The target, a subunit of a Thermosipho ABC-type transporter involved in cytochrome bd biosynthesis (the fused ATPase/permease, possibly just one domain of it): MPLNKIEINSYYSRIGYLPQHSILFKGTVKENILLGEEKSLDDKLLEFLDYLALEKEVEEGGRNLSGGERQRIAIVRTFAKGDKDLYLLDEPTTYLDGAKIRTLKEMIKSKSSESIILIFLHSQDFLENLCDSIVEFS

The starting design, a 92-residue minibinder: NFDELYAYFRVLAVAVHSSNDDLKKLYRIILKILEAIERRMAKGDFDDDDLDRLEEKAEEMANKNSKYDDELIRVILRILADIIEKYRKKNQ

The site centred on the target's strands at I116–L121 and D132–F137. Binder strand 1, spanning F9 to V14, lay between them and made backbone hydrogen bonds to each. Binder helix 1 covered a hydrophobic surface formed by target I116, L118, V135 and F137. Helix 3 ran from target Y11 and Y12, across L86 and L88, to the acidic residues D90 and E91.

Every structure and outcome described here was computed, so the rankings reflect predicted interfaces and no measurement of affinity. Each variant was compared with the baseline, the best design up to that point.

## Variant 1: L12K

L12K, in strand 1, ranked far lower than the starting design and was dropped. The leucine had paired its backbone with target I119 and rested against L121, E128, C131 and I134. The variant could not be placed reliably on the target, perhaps because a charge suited this largely hydrophobic patch poorly.

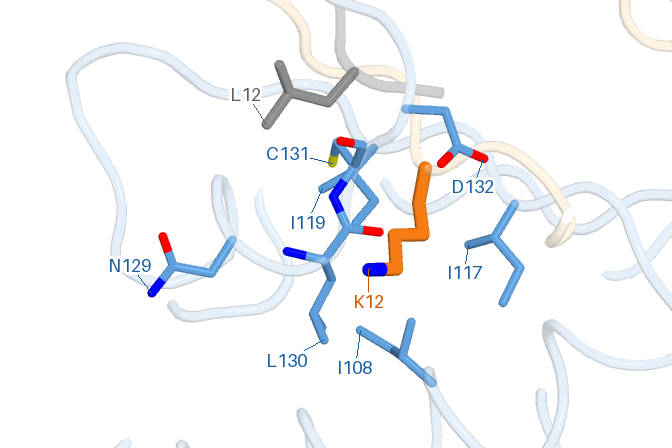
L12K laid onto the earlier pose near target I117, I119 and C131, with the old side chain gray, the new one orange and target residues blue. Dashes in these pictures mark polar contacts in a single prediction; some don't hold up in repeat predictions, and the text doesn't count them.

## Variant 2: Y87K

The predicted effect of Y87K, in helix 3, was positive, and it entered the baseline. Tyrosine had hydrogen-bonded to target D90 and E91. Lysine formed salt bridges with them while still touching target F120. Complementing the acidic patch probably outweighed losses elsewhere, including the hydrogen bonds from binder Y68 to target D85 and binder K86 to target Q20.

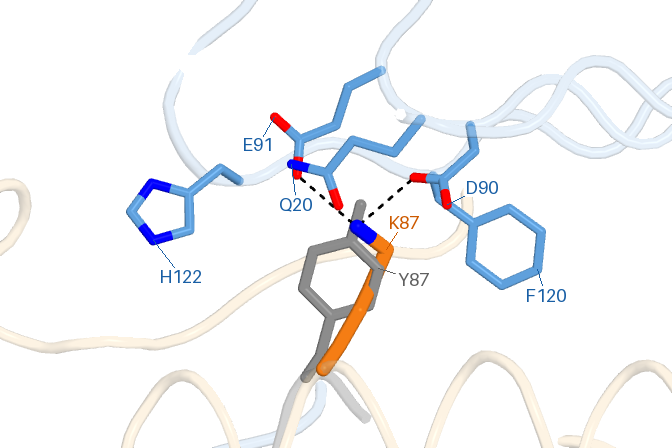
Y87K with target D90, E91 and F120.

## Variant 3: L12K

Repeated with K87 in place, L12K was predicted to be harmful and was not kept. The binder shifted, and lysine lay against target D132, giving up leucine's backbone bond to target I119 and its packing around L121, L127, C131 and I134. The charged side chain appeared to prefer a polar neighbour to leucine's site.

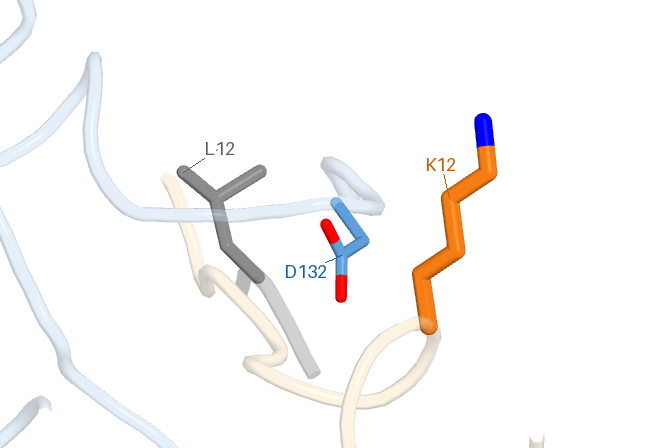
L12K beside target D132, with the old binder laid onto the new pose.

## Variant 4: K87T

Shortening the helix 3 lysine with K87T had a strongly negative predicted effect, so K87 stayed. The salt bridges to target D90 and E91 disappeared along with the F120 contact, and threonine found no lasting partner. It was probably too short to reach this patch, and it offered the acids no opposite charge.

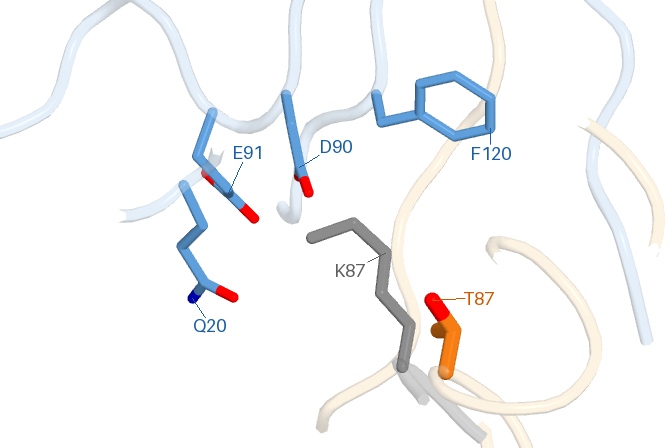
K87T with target Q20, D90, E91 and F120.

## Variant 5: I83M

I83M, a turn earlier in helix 3, ranked higher and was carried forward with Y87K. Methionine retained isoleucine's contacts with target Y17 and F120 and also reached D90, while binder R78 lost touch with target L3. A longer, more flexible hydrophobic chain may have fitted better against the aromatic rings.

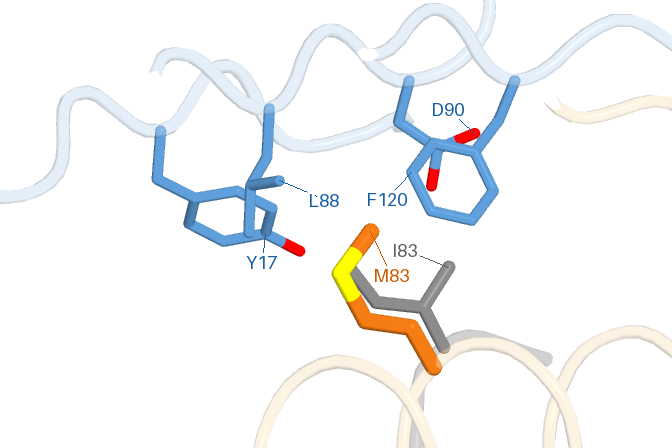
I83M among target Y17, L88, D90 and F120.

## Variant 6: L12K

On the Y87K+I83M baseline, L12K was predicted to be very harmful and was discarded. Of leucine's partners, lysine kept only target I134, and the backbone bond to target I119 was gone. Nearby, binder V14 stopped packing against target I117. Losses on three backgrounds suggested that lysine was mismatched to this strand position regardless of the helix 3 changes.

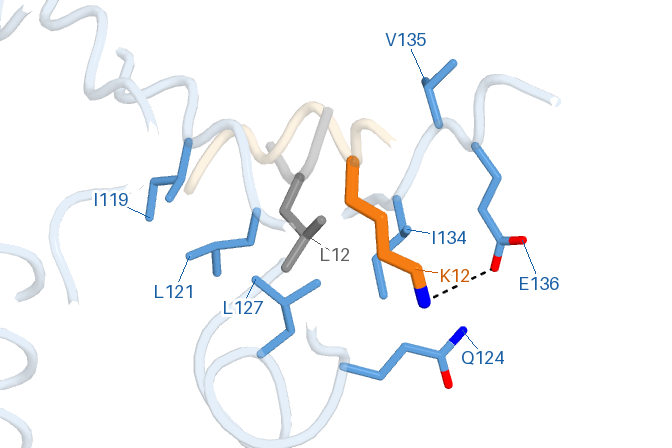
L12K near target I119, L121, L127 and I134, with the old binder laid onto the new pose.

## Variant 7: V75E

Putting an acid into helix 3 with V75E ranked far lower, leaving the baseline unchanged. Valine had leaned on target Y11, whereas glutamate contacted and hydrogen-bonded to target Y12. The binder moved, and its F9 lost the backbone bond to target F137. Accommodating a charge on this helix face may have disturbed the strand pairing too.

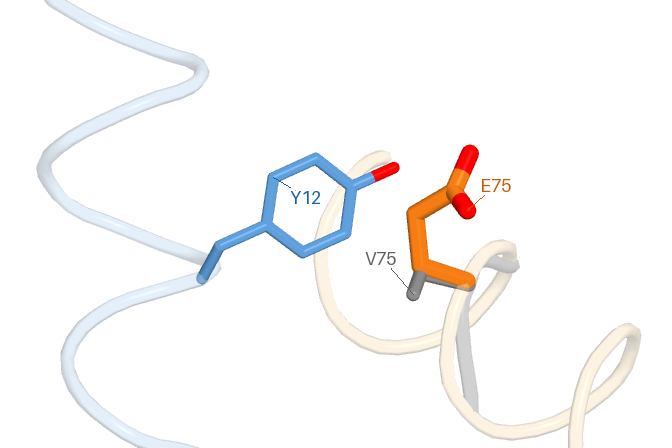
V75E beside target Y12, with the old binder laid onto the new pose.

## Variant 8: Y27L

In helix 1, Y27L had a large negative predicted effect and was set aside. Leucine still touched target I116 but could not replace tyrosine's hydrogen bond to target S133. Binder R10 also lost its packing against target I134 and E136. Tyrosine's reach and polar tip may have helped hold the helix over the paired strands.

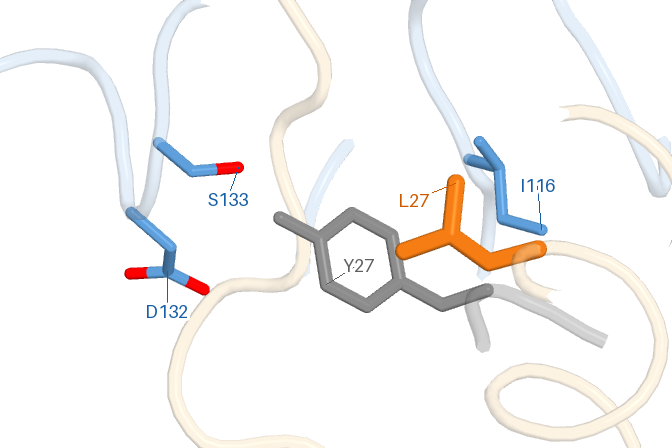
Y27L with target I116, D132 and S133.

## Variant 9: F9Y

F9Y added a hydroxyl to a strand 1 ring and was predicted to be very harmful, so phenylalanine remained. It had packed against target F120, H122 and F137 and paired with the F137 backbone. Tyrosine only grazed F120 and H122, and binder R10 lost its backbone bond to target L121. The site apparently lacked room or a suitable partner for the hydroxyl.

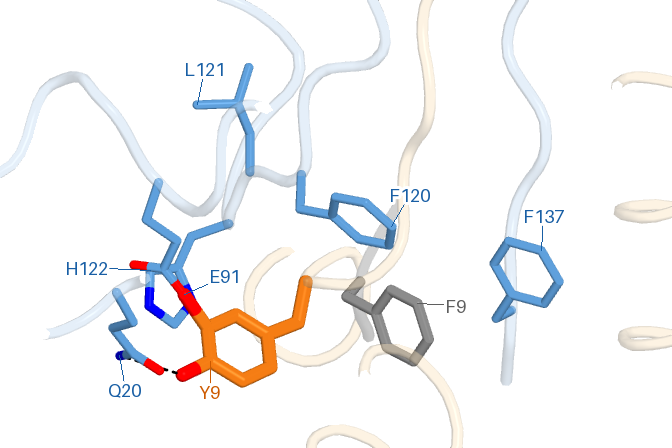
F9Y with target F120, L121, H122 and F137.

## Variant 10: A13H

Enlarging the strand 1 alanine with A13H ranked far lower, and the mutation was dropped. Histidine preserved the backbone bonds to target D132 and S133 and added packing against L118 and S133, while binder L31 lost contact with S133. These contacts did not explain so large a fall, though crowding beside helix 1 was one possibility.

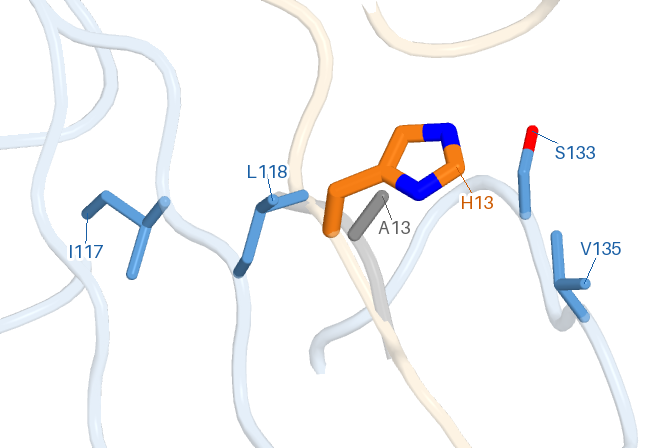
A13H with target L118, S133 and V135.

## Variant 11: E71K

The charge reversal E71K, early in helix 3, was predicted to be helpful and joined the baseline. Glutamate had touched target L3 and Y11. Lysine kept the Y11 contact and formed a salt bridge with target E7, the likeliest source of the gain. Elsewhere, binder H17 gained a backbone bond to target S112, and binder Y27 switched its hydrogen bond from target S133 to D132.

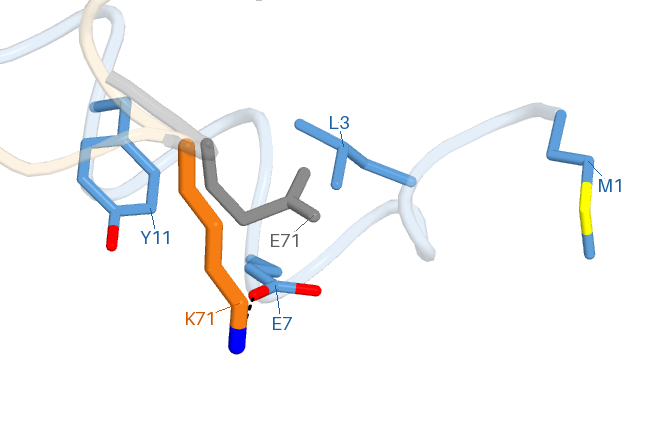
E71K with target L3, E7 and Y11.

## Variant 12: N20A

For N20A, in the loop between strand 1 and helix 1, the predicted effect was strongly negative, and N20 was retained. Asparagine had made no persistent contact with the target, yet the variant had no dependable bound pose. Interface contacts could not account for this. Asparagine often stabilizes turns or caps helices, so it may have supported the binder's own fold.

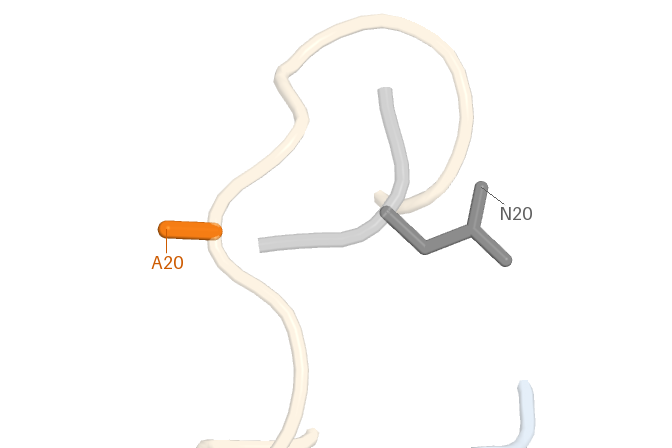
N20A laid onto the earlier pose, with no target residue near enough to be drawn.

## Variant 13: R10H

R10H, in strand 1, ranked lower and was not adopted. Arginine had made a backbone bond to target L121 and a salt bridge with E136. Histidine made neither, lying against target E136 and F137 and pairing with the F137 backbone. That had been the partner of binder F9, which suggested that the strand had slipped locally.

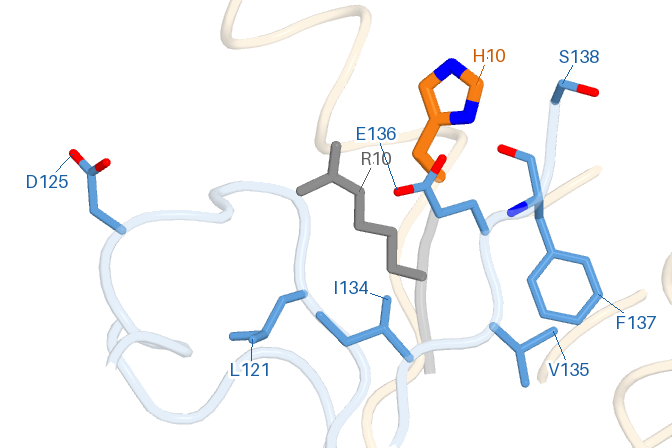
R10H with target L121, E136 and F137.

## Variant 14: R74K

The conservative helix 3 mutation R74K was predicted to be harmless but no improvement, so the baseline stood. Arginine's hydrogen bond to the backbone of target M1 was lost, and lysine made no consistent contact in its place. This bond to the very end of the target chain seemed to contribute little.

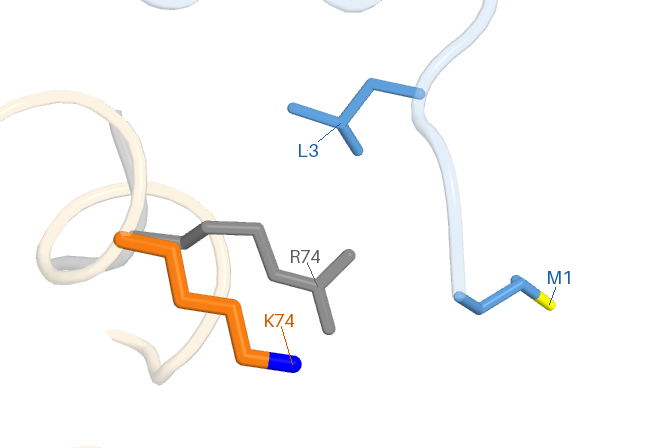
R74K near target M1 and L3.

## Variant 15: K87R

K87R kept the positive charge in helix 3, but its predicted effect was negative and lysine stayed. Arginine maintained the salt bridge to target D90 while losing the contact with target F120. Taken with the tyrosine and threonine results, this suggested that the position favored charge and packing together, which only lysine had supplied.

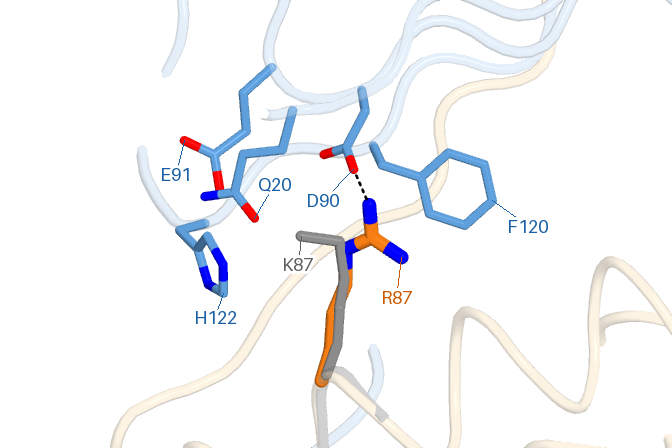
K87R with target D90, E91 and F120.

## Variant 16: R10Y

R10Y, in strand 1, ranked about level with the baseline and was not carried forward. Tyrosine gave up the salt bridge to target E136, but kept the L121 backbone bond and added packing against target H122, S123 and Q124. Set beside R10H, this implied that the salt bridge was dispensable when strand pairing survived, perhaps with the extra packing as compensation.

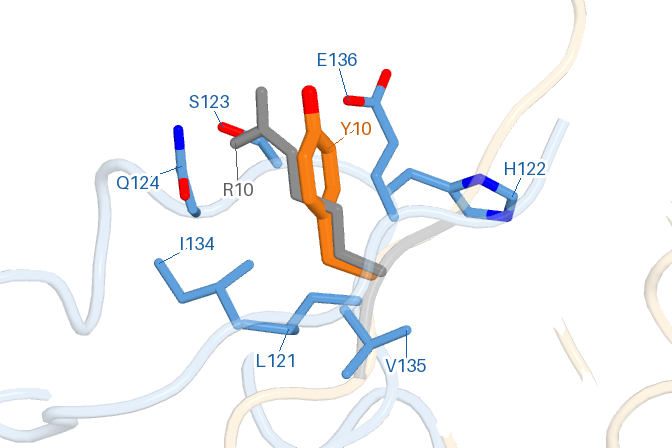
R10Y with target L121, H122, S123, Q124 and E136.

## Variant 17: L12I

L12I swapped the strand 1 leucine for its isomer and was predicted to be harmful, so leucine remained. Isoleucine touched target F120 and F137 and paired with V135, as binder V11 had done. Binder A13 took over leucine's bond to target I119 and its contacts with L127 and C131. The strand had evidently slid by one residue, suggesting that side-chain shape mattered here as well as hydrophobicity.

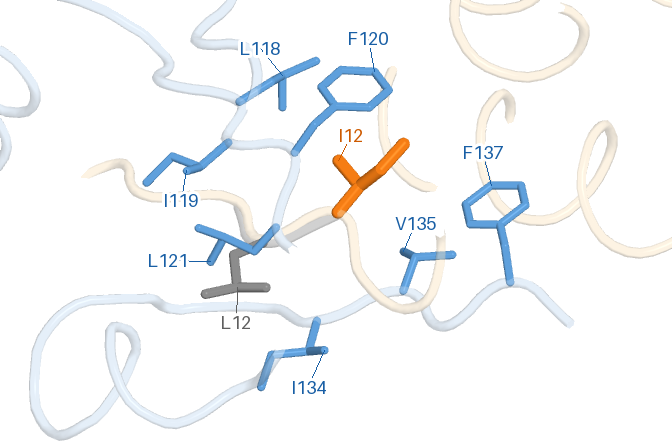
L12I with target I119, F120, V135 and F137.

## Variant 18: V14N

V14N, at the end of strand 1, ranked far lower and was discarded. Valine had packed against target I108, I117 and L130 and paired with the I117 backbone. Asparagine instead hydrogen-bonded to target S112 and, through its backbone, to D132. The binder shifted, with its Y8 replacing R10 opposite target L121. Removing a hydrophobic anchor probably let the strand slide by two residues.

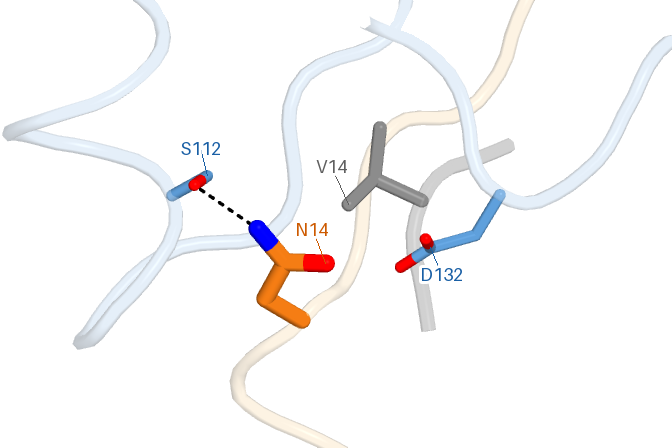
V14N near target S112 and D132, with the old binder laid onto the new pose.

## The resulting design and the target's preferences

The best design was E71K+I83M+Y87K, which ranked far higher than the start and had a confidently predicted interface.

Its sequence: NFDELYAYFRVLAVAVHSSNDDLKKLYRIILKILEAIERRMAKGDFDDDDLDRLEEKAEEMANKNSKYDDKLIRVILRILADMIEKKRKKNQ

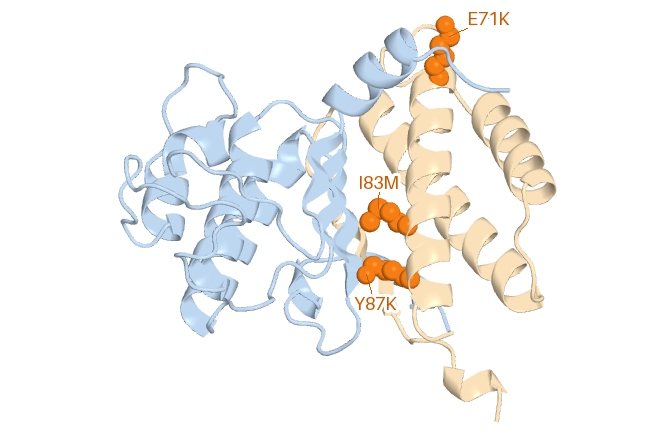
The whole final complex, with the target pale blue, the binder pale orange and the side chains of E71K+I83M+Y87K as orange spheres.

The predictions favored a binder strand held in register between the target's strands, with backbone bonds running from binder F9 to V14. The preferred side chains were phenylalanine at 9 against target F120 and F137, leucine at 12 against target L121, L127, C131 and I134, a small alanine at 13, and a hydrophobic valine at 14. Position 10 accepted arginine or tyrosine, both of which preserved pairing with target L121.

All the predicted gains came from helix 3, where the favored pattern was a hydrophobic middle flanked by positive charges. Binder V75 and M83 lay against target aromatic rings, K71 met target E7, and K87 met target D90 while touching F120. The predictions also favored keeping binder Y27, which combined packing with a hydrogen bond, and N20, despite its lack of a stable target partner. Position 74 tolerated lysine in place of arginine.

The predictions argued against lysine at binder position 12, glutamate at 75, asparagine at 14, histidine at 10 or 13, and a short side chain such as threonine at 87. Even the conservative F9Y, L12I and K87R ranked lower, F9Y by a wide margin. New contacts did not make up for disturbed strand pairing, and the favored changes left that pairing intact while matching helix side chains to the nearby target surface.